Researcher: The target is a phage envelope protein: MSKAIENLLNAQQFAMSIRSQIGGFPYLAEALRKAGITRNIWNLPSCQSIYLTEYGSVVSQGTPLVNTTVDIPLFDREALIKALRIDQAGQSSFPEFLKASWEAGVVSYIVDFKKRVVIYYGVLGESYSEDYPAVEIG

The starting minibinder is: MTAEEFEALLKELKVTGPKAEKLRRQYARVQNYANDMAQMQVDDPETLAELEAMEQEFLAALAEYEKEAAQ

Structure prediction before any mutation:
């Protein structure tokens, strides 16, 4: 097991260990940032998640969202924002959020842990970004 | 269960006020933990057991109100 993989797994376990006390994405993101993870890149059709870290880069393979040849939906910023607000309100599962984002035309998103921003991308170069607040972990 | 299904069940069972808020907090805790597991693609046995424990606690609390409503 590489140092990059070991560090990622340890950081994820730490992030999970604090979830029962403090909710929300900003705390998960800060735990990963403190562990030297600089970016997370999510590819929606494949459900591959790439982590760029100080110790190297790692890919994690999920269950693909797309299993056949399909058109990529047109980027719909309003539908994406709606999906984001539903998810931020705790009213969707993560798979439901990914599906809604895909249907809104998102092909990938990037979490930049240093800048504390999430950037959603459409296939034709469209983008939408949202900042998240800095937080302190205990 | 989805957030929509959960809220519909609260309405059906007529659970309101502090009791409903307690159940909503339990539901949210389970949902948030599961969402983080899915996003991080974490499925080790210890993390799965923690999620199952949270789910069982929530389901047990909900079952008490379903029993009362049936009487």
């Amino acid at each position: 097991m590489s140092k990059a993989i070991e560090n990622l797994l340890n950081a994820q376990q730490f992030a999970m260990s604090i979830r029962s006390q403090i909710g929300g994405f900003p705390y998960l993101a800060e735990a990963l940032r403190k562990a030297g993870i600089t970016r997370n890149i999510w590819n929606l059709p494949s459900c591959q998640s790439i982590y760029l870290t100080e110790y190297g880069s790692v890919v994690s393979q999920g269950t693909p969202l797309v299993n056949t040849t399909v058109d990529i939906p047109l980027f719909d910023r309003e539908a994406l924002i709606k999906a984001l607000r539903i998810d931020q309100a705790g009213q969707s599962s993560f798979p439901e959020f990914l599906k809604a984002s895909w249907e809104a035309g998102v092909v990938s998103y990037i979490v930049d842990f240093k800048k504390r921003v999430v950037i959603y991308y459409g296939v034709l170069g469209e983008s939408y970004s949202e900042d998240y607040p800095a937080v302190e972990i205990g | 269960m989805t957030a929509e299904e959960f809220e519909a069940l609260l309405k059906e069972l007529k659970v309101t006020g502090p009791k409903a808020e307690k159940l909503r907090r339990q539901y949210a805790r389970v949902q948030n933990y599961a969402n983080d597991m899915a996003q991080m693609q974490v499925d080790d046995p210890e993390t799965l057991a923690e999620l199952e424990a949270m789910e069982q606690e929530f389901l047990a609390a909900l079952a008490e109100y379903e029993k009362e409503a049936a009487q």

Modeller: Every structure and every change in binding described here is computed, not measured.

Researcher: Suppose someone swaps D44T into the binder. Is that an upgrade for binding?

Modeller: No, a predicted downgrade. The binder's Asp44 sits in a loop and only grazes target Gln13, yet with threonine the binder cannot be placed reliably. So faint a contact doesn't explain the loss. The starting design remains the incumbent, the best so far.

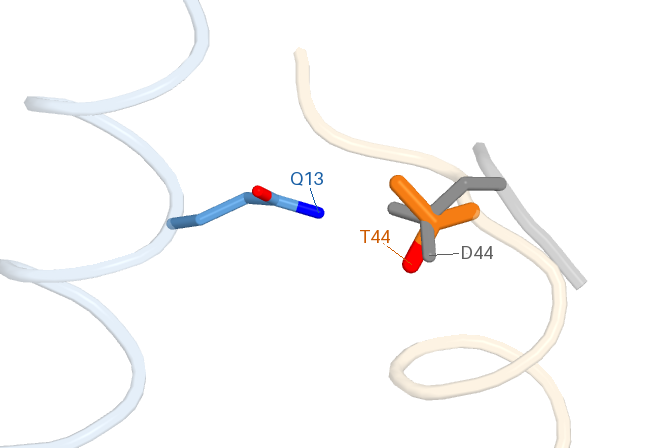
D44T beside target Gln13, with the old side chain gray, the new one orange and the target's residues blue. Here and below, any dashes link polar atoms that lie close in one sampled model; the text counts only contacts that most of the models share.

Researcher: So if I introduce N32W, does binding go down?

Modeller: Yes, it is predicted to drop. Asn32, on the binder's second helix, just brushes target Arg19, and the tryptophan variant has no dependable binding position. Its large ring system may be hard to accommodate here. Asn32 stays.

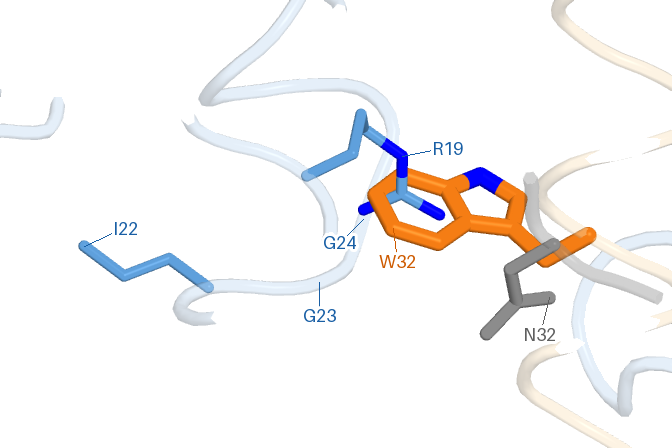
N32W laid onto the earlier design's pose, with target Arg19, Ile22, Gly23 and Gly24.

Researcher: I'm curious whether D44Y leaves the target bound more firmly than the incumbent does.

Modeller: No, far less firmly in the prediction. A bulky aromatic replaces the aspartate beside target Gln13, and no convincing complex emerges. Since threonine also loses, the loop may benefit from aspartate's charge or shape. The incumbent stands.

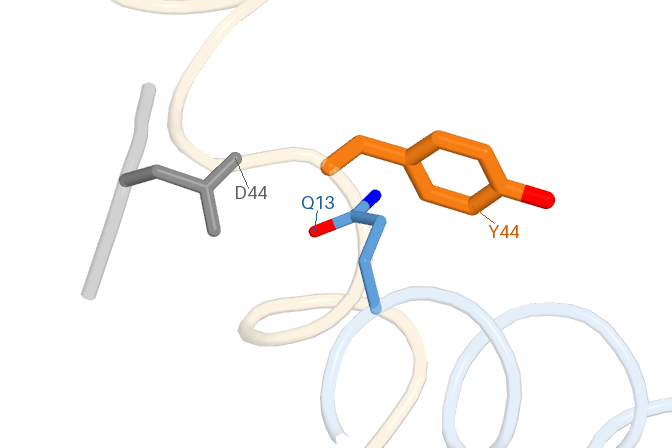
D44Y overlaid on the earlier design's pose, near target Gln13.

Researcher: True or false: Q39R weakens binding.

Modeller: False, predicted binding strengthens. Gln39, on the binder's second helix, rests against target Phe94. Arginine keeps that contact, adds target Phe25 and forms a salt bridge with target Asp87. It seems to suit the site because its long stem can lie against aromatic rings while its positive tip reaches a carboxylate. Q39R is carried forward.

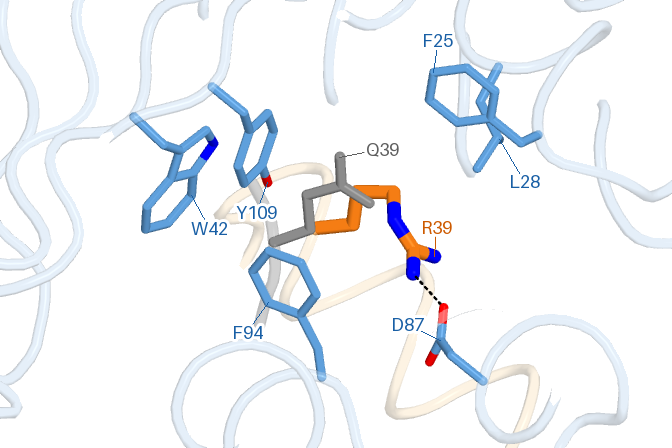
Q39R among target Phe25, Leu28, Trp42, Asp87, Phe94 and Tyr109.

Researcher: Assess whether R39N+M40Y+V42L+D44M is likely to gain or lose affinity.

Modeller: It is expected to lose a great deal, and its placement is uncertain. Asparagine cannot reproduce Arg39's salt bridge. In the incumbent, Met40 nestles against target Ala15, Met16, Leu28 and Leu32, a nonpolar patch where a rigid tyrosine may fit poorly. The loop mutations near target Gln12 and Gln13 could also contribute. None is kept.

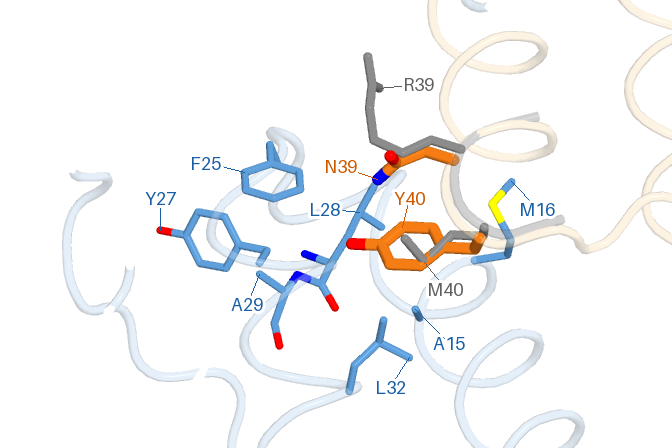
M40Y and R39N laid onto the earlier design's pose, with target Ala15, Met16, Phe25, Leu28 and Leu32.

Researcher: Suppose the next round brings M40S+V42Y. Is that an upgrade?

Modeller: No, a large predicted downgrade, with no trustworthy bound arrangement. Small, polar serine probably leaves Met40's nonpolar patch uncovered, while tyrosine may crowd the spot where binder Val42 meets target Gln12 and Met16. The effects can't be separated, and both mutations are dropped.

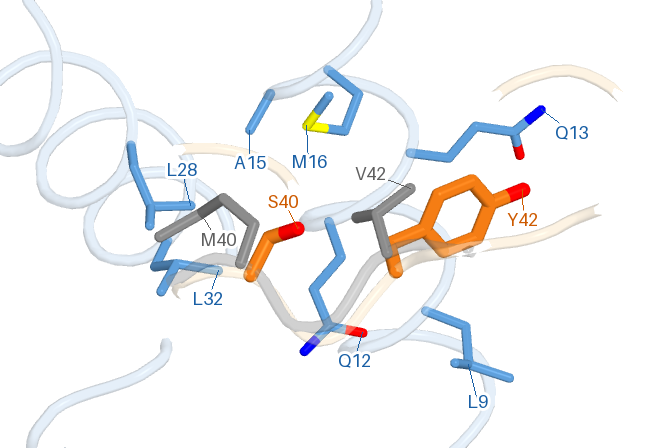
M40S and V42Y with target Gln12, Ala15, Met16, Leu28 and Leu32.

Researcher: If I introduce N32L+N35S+M37I+R39F, does binding go down?

Modeller: Yes, modelled binding drops sharply. In the incumbent, Asn35 hydrogen-bonds to the backbone of target Ser92 and Phe94, and serine may be too short to do so. Phenylalanine removes the charge that pairs with target Asp87, and isoleucine reshapes a side chain touching target Met16. The variant has no reliable pose, and no single mutation, N32L included, can be blamed. The incumbent stays.

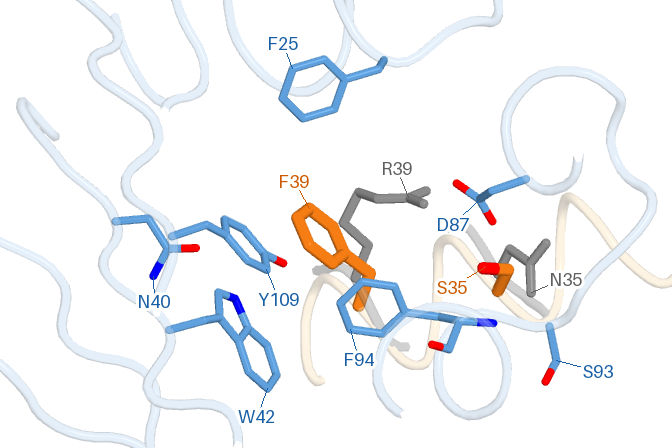
R39F and N35S overlaid on the earlier design's pose, with target Phe25, Asp87, Ser93 and Phe94.

Researcher: I'd appreciate your insight on whether D36S+A38R holds the target more firmly.

Modeller: No, it is predicted to hold far less firmly, with no clear docking position. Binder Asp36 forms a salt bridge with target Arg19 and touches target Met16 and Leu28. Serine gives up that charge pairing, and arginine may be too large where binder Ala38 meets target Phe94. Either could matter, and neither is kept.

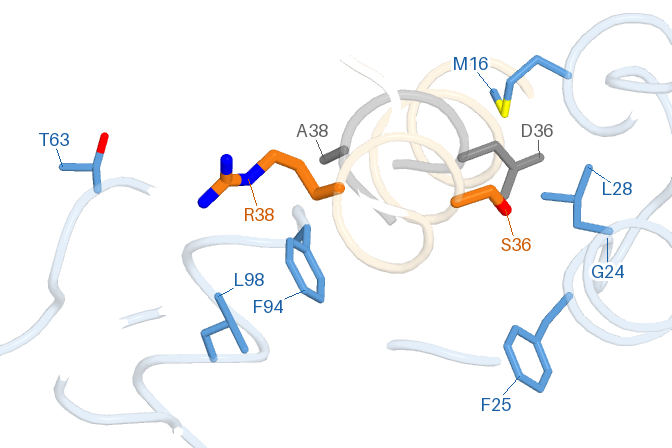
D36S and A38R with target Met16, Phe25, Leu28 and Phe94.

Researcher: True or false: N35G+D36S+M37V+M40I makes a weaker binder.

Modeller: True, much weaker by prediction, and the complex is unresolved. The binder loses Asn35's hydrogen-bonding amide and Asp36's charge, while the flexible methionines against target Met16 become shorter, branched residues. Glycine and valine may also destabilize the helix. The whole set is discarded.

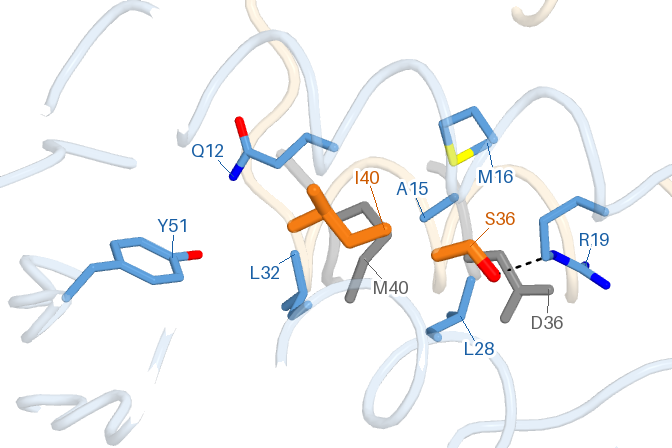
M40I and D36S with target Gln12, Met16, Arg19, Leu28 and Leu32.

Researcher: Is R25E+N32H likely to gain or lose affinity?

Modeller: It is expected to gain substantially. Where Asn32 only skims target Arg19 and Gly90, histidine sits against target Gln88 and Gly90 and hydrogen-bonds to their backbone. Binder Tyr27 picks up target Gln91, and binder Gln31 picks up target Gly90 and Ser92, though binder Gln41 lets go of target Trp42, Ser49 and Tyr51.

Position 25, earlier on the same helix, has no lasting target contact before or after. Histidine offers the more visible explanation, but the charge reversal could help indirectly. Both mutations join Q39R in the incumbent.

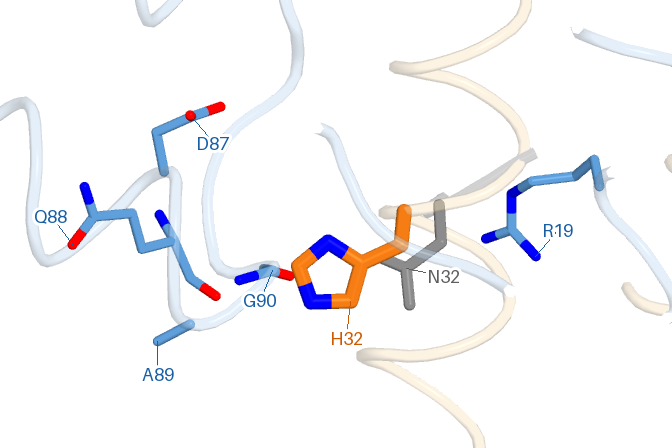
N32H with target Arg19, Asp87, Gln88, Ala89 and Gly90.

Researcher: Suppose someone swaps in Q31R+R39F. Would that be an upgrade?

Modeller: No, a steep computed downgrade. Binder Arg31 gains a salt bridge with target Glu96 but gives up glutamine's contacts with target Gly90, Ser92 and Ser93. Phe39 still meets target Phe25 and Phe94 but cannot pair with Asp87. Elsewhere, binder Tyr27 leaves target Gln91 and His32 leaves target Gln88, while Gln41 regains its earlier partners. The new contacts apparently don't repay the lost ones, so the incumbent holds.

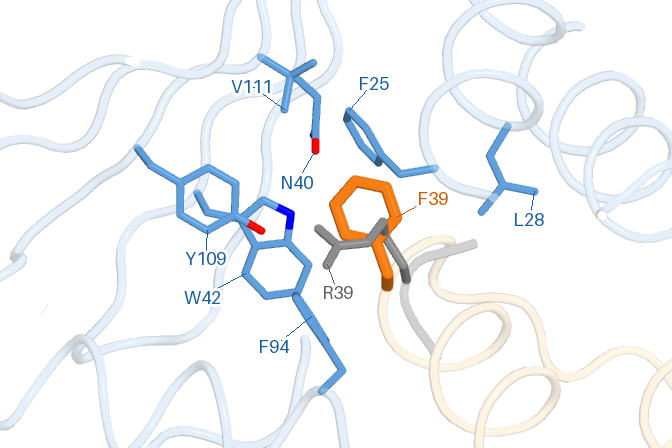
R39F with target Phe25, Leu28, Trp42, Phe94 and Tyr109.

Researcher: So if I introduce Y33F, does binding go down?

Modeller: Yes, predicted binding falls. Either ring at this second-helix position lies against target Met16 and Arg19, so the local contacts don't explain it. Farther off, binder Tyr27 loses target Gln91 and binder Val42 loses target Gln13, while Gln41 gains a hydrogen bond to target Tyr51. This variant is set aside.

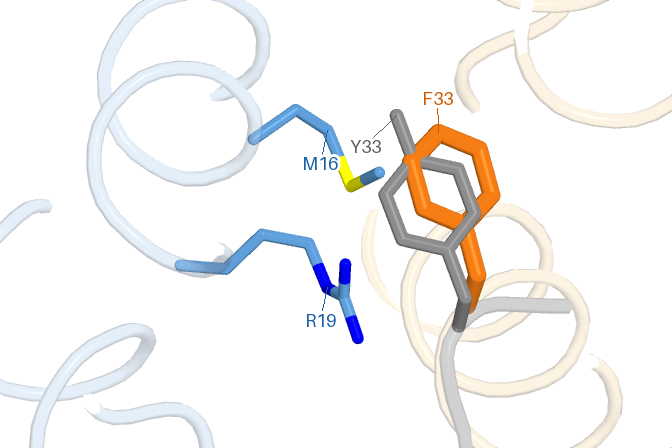
Y33F with target Met16 and Arg19.

Researcher: I'm curious whether H32L+Y33F+Q41M+F58L binds more firmly than the incumbent.

Modeller: Yes, more firmly in the prediction. In the binder's loop, Gln41's hydrogen bond to target Ser60 gives way to methionine lying across target Trp42, Ser60, Gln61 and Gly62. Leu32 keeps target Gly90 but loses histidine's hydrogen bonds, Phe33 keeps tyrosine's partners, and position 58, on the third helix, has no stable target contact either way. Binder Asp44 and Thr47 settle against target Gln13 and Met16 respectively, while binder Tyr27, Gln31 and Val42 shed contacts.

Methionine's flexible, nonpolar chain plausibly outweighs the losses, though this round doesn't isolate it. All four mutations are carried forward, including Y33F, which loses alone.

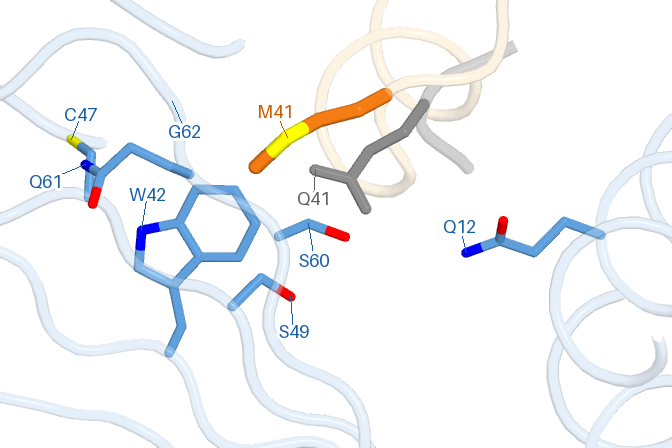
Q41M with target Trp42, Ser49, Ser60, Gln61 and Gly62.

Researcher: True or false: N35Q+M40V weakens binding.

Modeller: True, modelled binding is far weaker, and the binder finds no convincing position. Glutamine keeps Asn35's amide but may carry it past the backbone of target Ser92 and Phe94. Valine probably lacks Met40's reach toward target Met16 and Leu28. Neither is adopted.

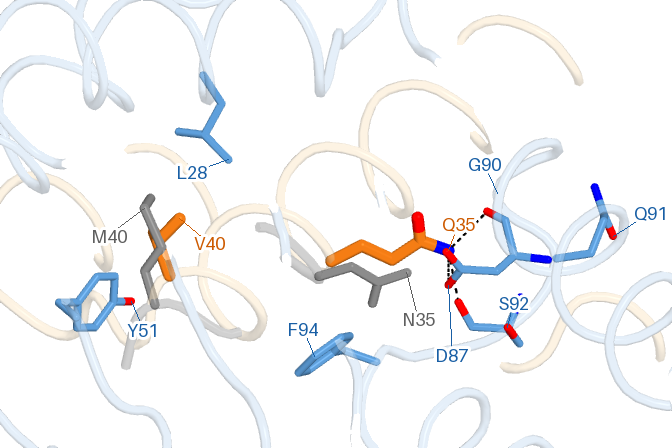
N35Q and M40V with target Leu28, Tyr51, Ser92 and Phe94.

Researcher: Assess whether A28G+M41Q+D44E+E46L is likely to gain or lose affinity.

Modeller: A large loss is predicted. Binder Gln41 touches target Trp42 and hydrogen-bonds to target Ser49 and Tyr51, but lacks methionine's spread over Ser60 to Gly62. Glu44 still meets target Gln13, whereas Leu46, on the third helix, loses Glu46's hydrogen bond to it. Gly28 loses alanine's light touch around target Gly90, and binder Ala3 and Gln31 lose contacts nearby. The damage may be spread across these sites, and the incumbent remains.

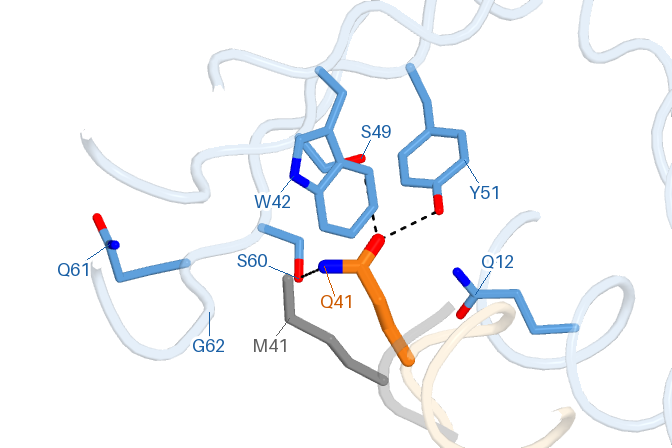
M41Q with target Trp42, Ser49, Tyr51, Ser60, Gln61 and Gly62.

Researcher: Suppose F33L goes in alone. Is that an upgrade?

Modeller: No, a major predicted downgrade. Binder Phe33 spans target Met16 and Arg19, but leucine reaches only Arg19. Binder Met41 also loses target Gly62, although Arg39 regains target Phe25. Tyrosine and phenylalanine both reach Met16, which suggests that a ring's breadth matters more than hydrophobicity alone. Phe33 stays.

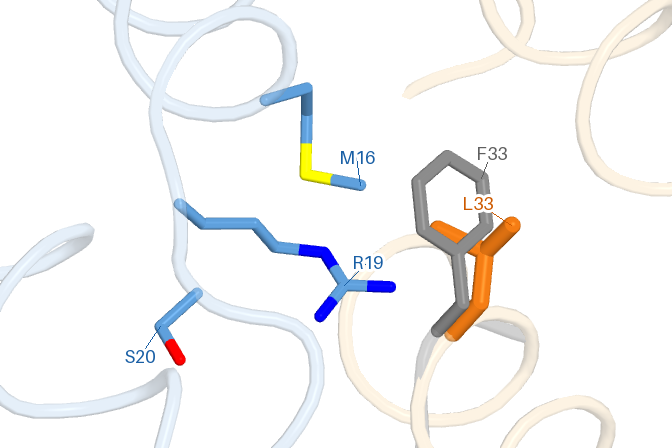
F33L with target Met16, Arg19 and Ser20.

Researcher: If I introduce A28R+M41G+D44L+T47I, does binding go down?

Modeller: Yes, computed binding drops steeply, leaving no credible pose. Glycine removes the side chain covering target Trp42 and may loosen the binder's loop. The other mutations alter residues beside target Gly90, Gln13 and Met16, so the cause can't be pinned down. The incumbent is unchanged.

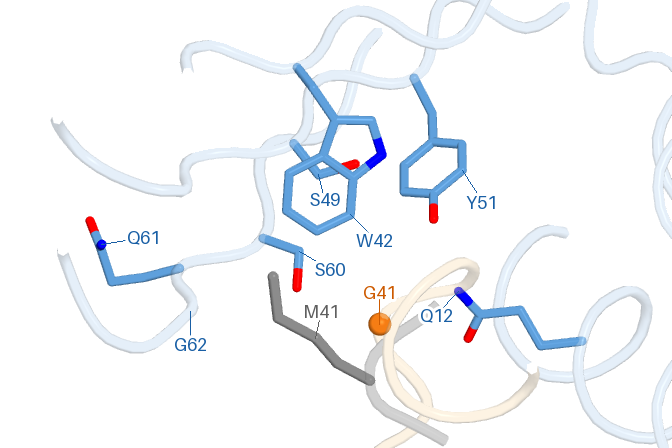
M41G with target Trp42, Ser60, Gln61 and Gly62.

Researcher: Which design comes out best overall?

Modeller: The one carrying R25E+N32L+Y33F+Q39R+Q41M+F58L, predicted to bind far better than the start: MTAEEFEALLKELKVTGPKAEKLREQYARVQLFANDMARMMVDDPETLAELEAMEQELLAALAEYEKEAAQ

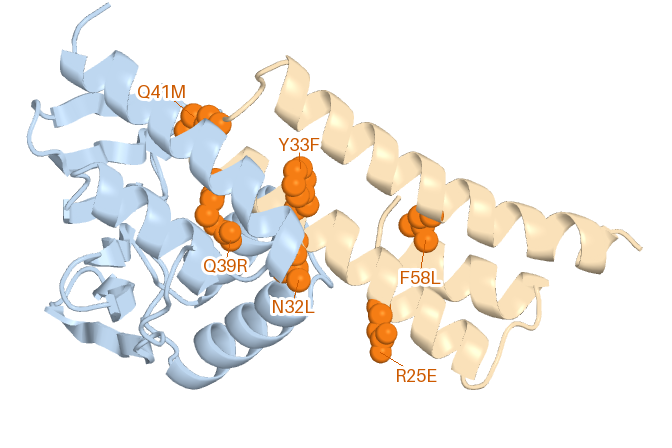
The whole final complex, with the target pale blue, the binder pale orange and the side chains that differ from the start as orange spheres.

Researcher: What does this target want from a binder?

Modeller: The predictions favor an interface carried by the binder's second helix and the loop after it. Single mutations support arginine at 39, which pairs with target Asp87 beside Phe94, an aromatic ring at 33 across target Met16 and Arg19, and aspartate over threonine or tyrosine at 44.

Less directly, combined mutations favor keeping binder Asn35 for the backbone of target Ser92 and Phe94, Asp36 for target Arg19, and Met37 and Met40 for the nonpolar patch around target Met16. They also favor methionine at 41 against target Trp42 and a hydrogen-bonding glutamate at 46 for target Gln13. At binder position 32, histidine and leucine each appear in an improved design, while tryptophan loses.

The predictions argue against removing the charges at 36 and 39, changing Asn35's length, shortening or enlarging Met40, and trading the ring at 33 for leucine.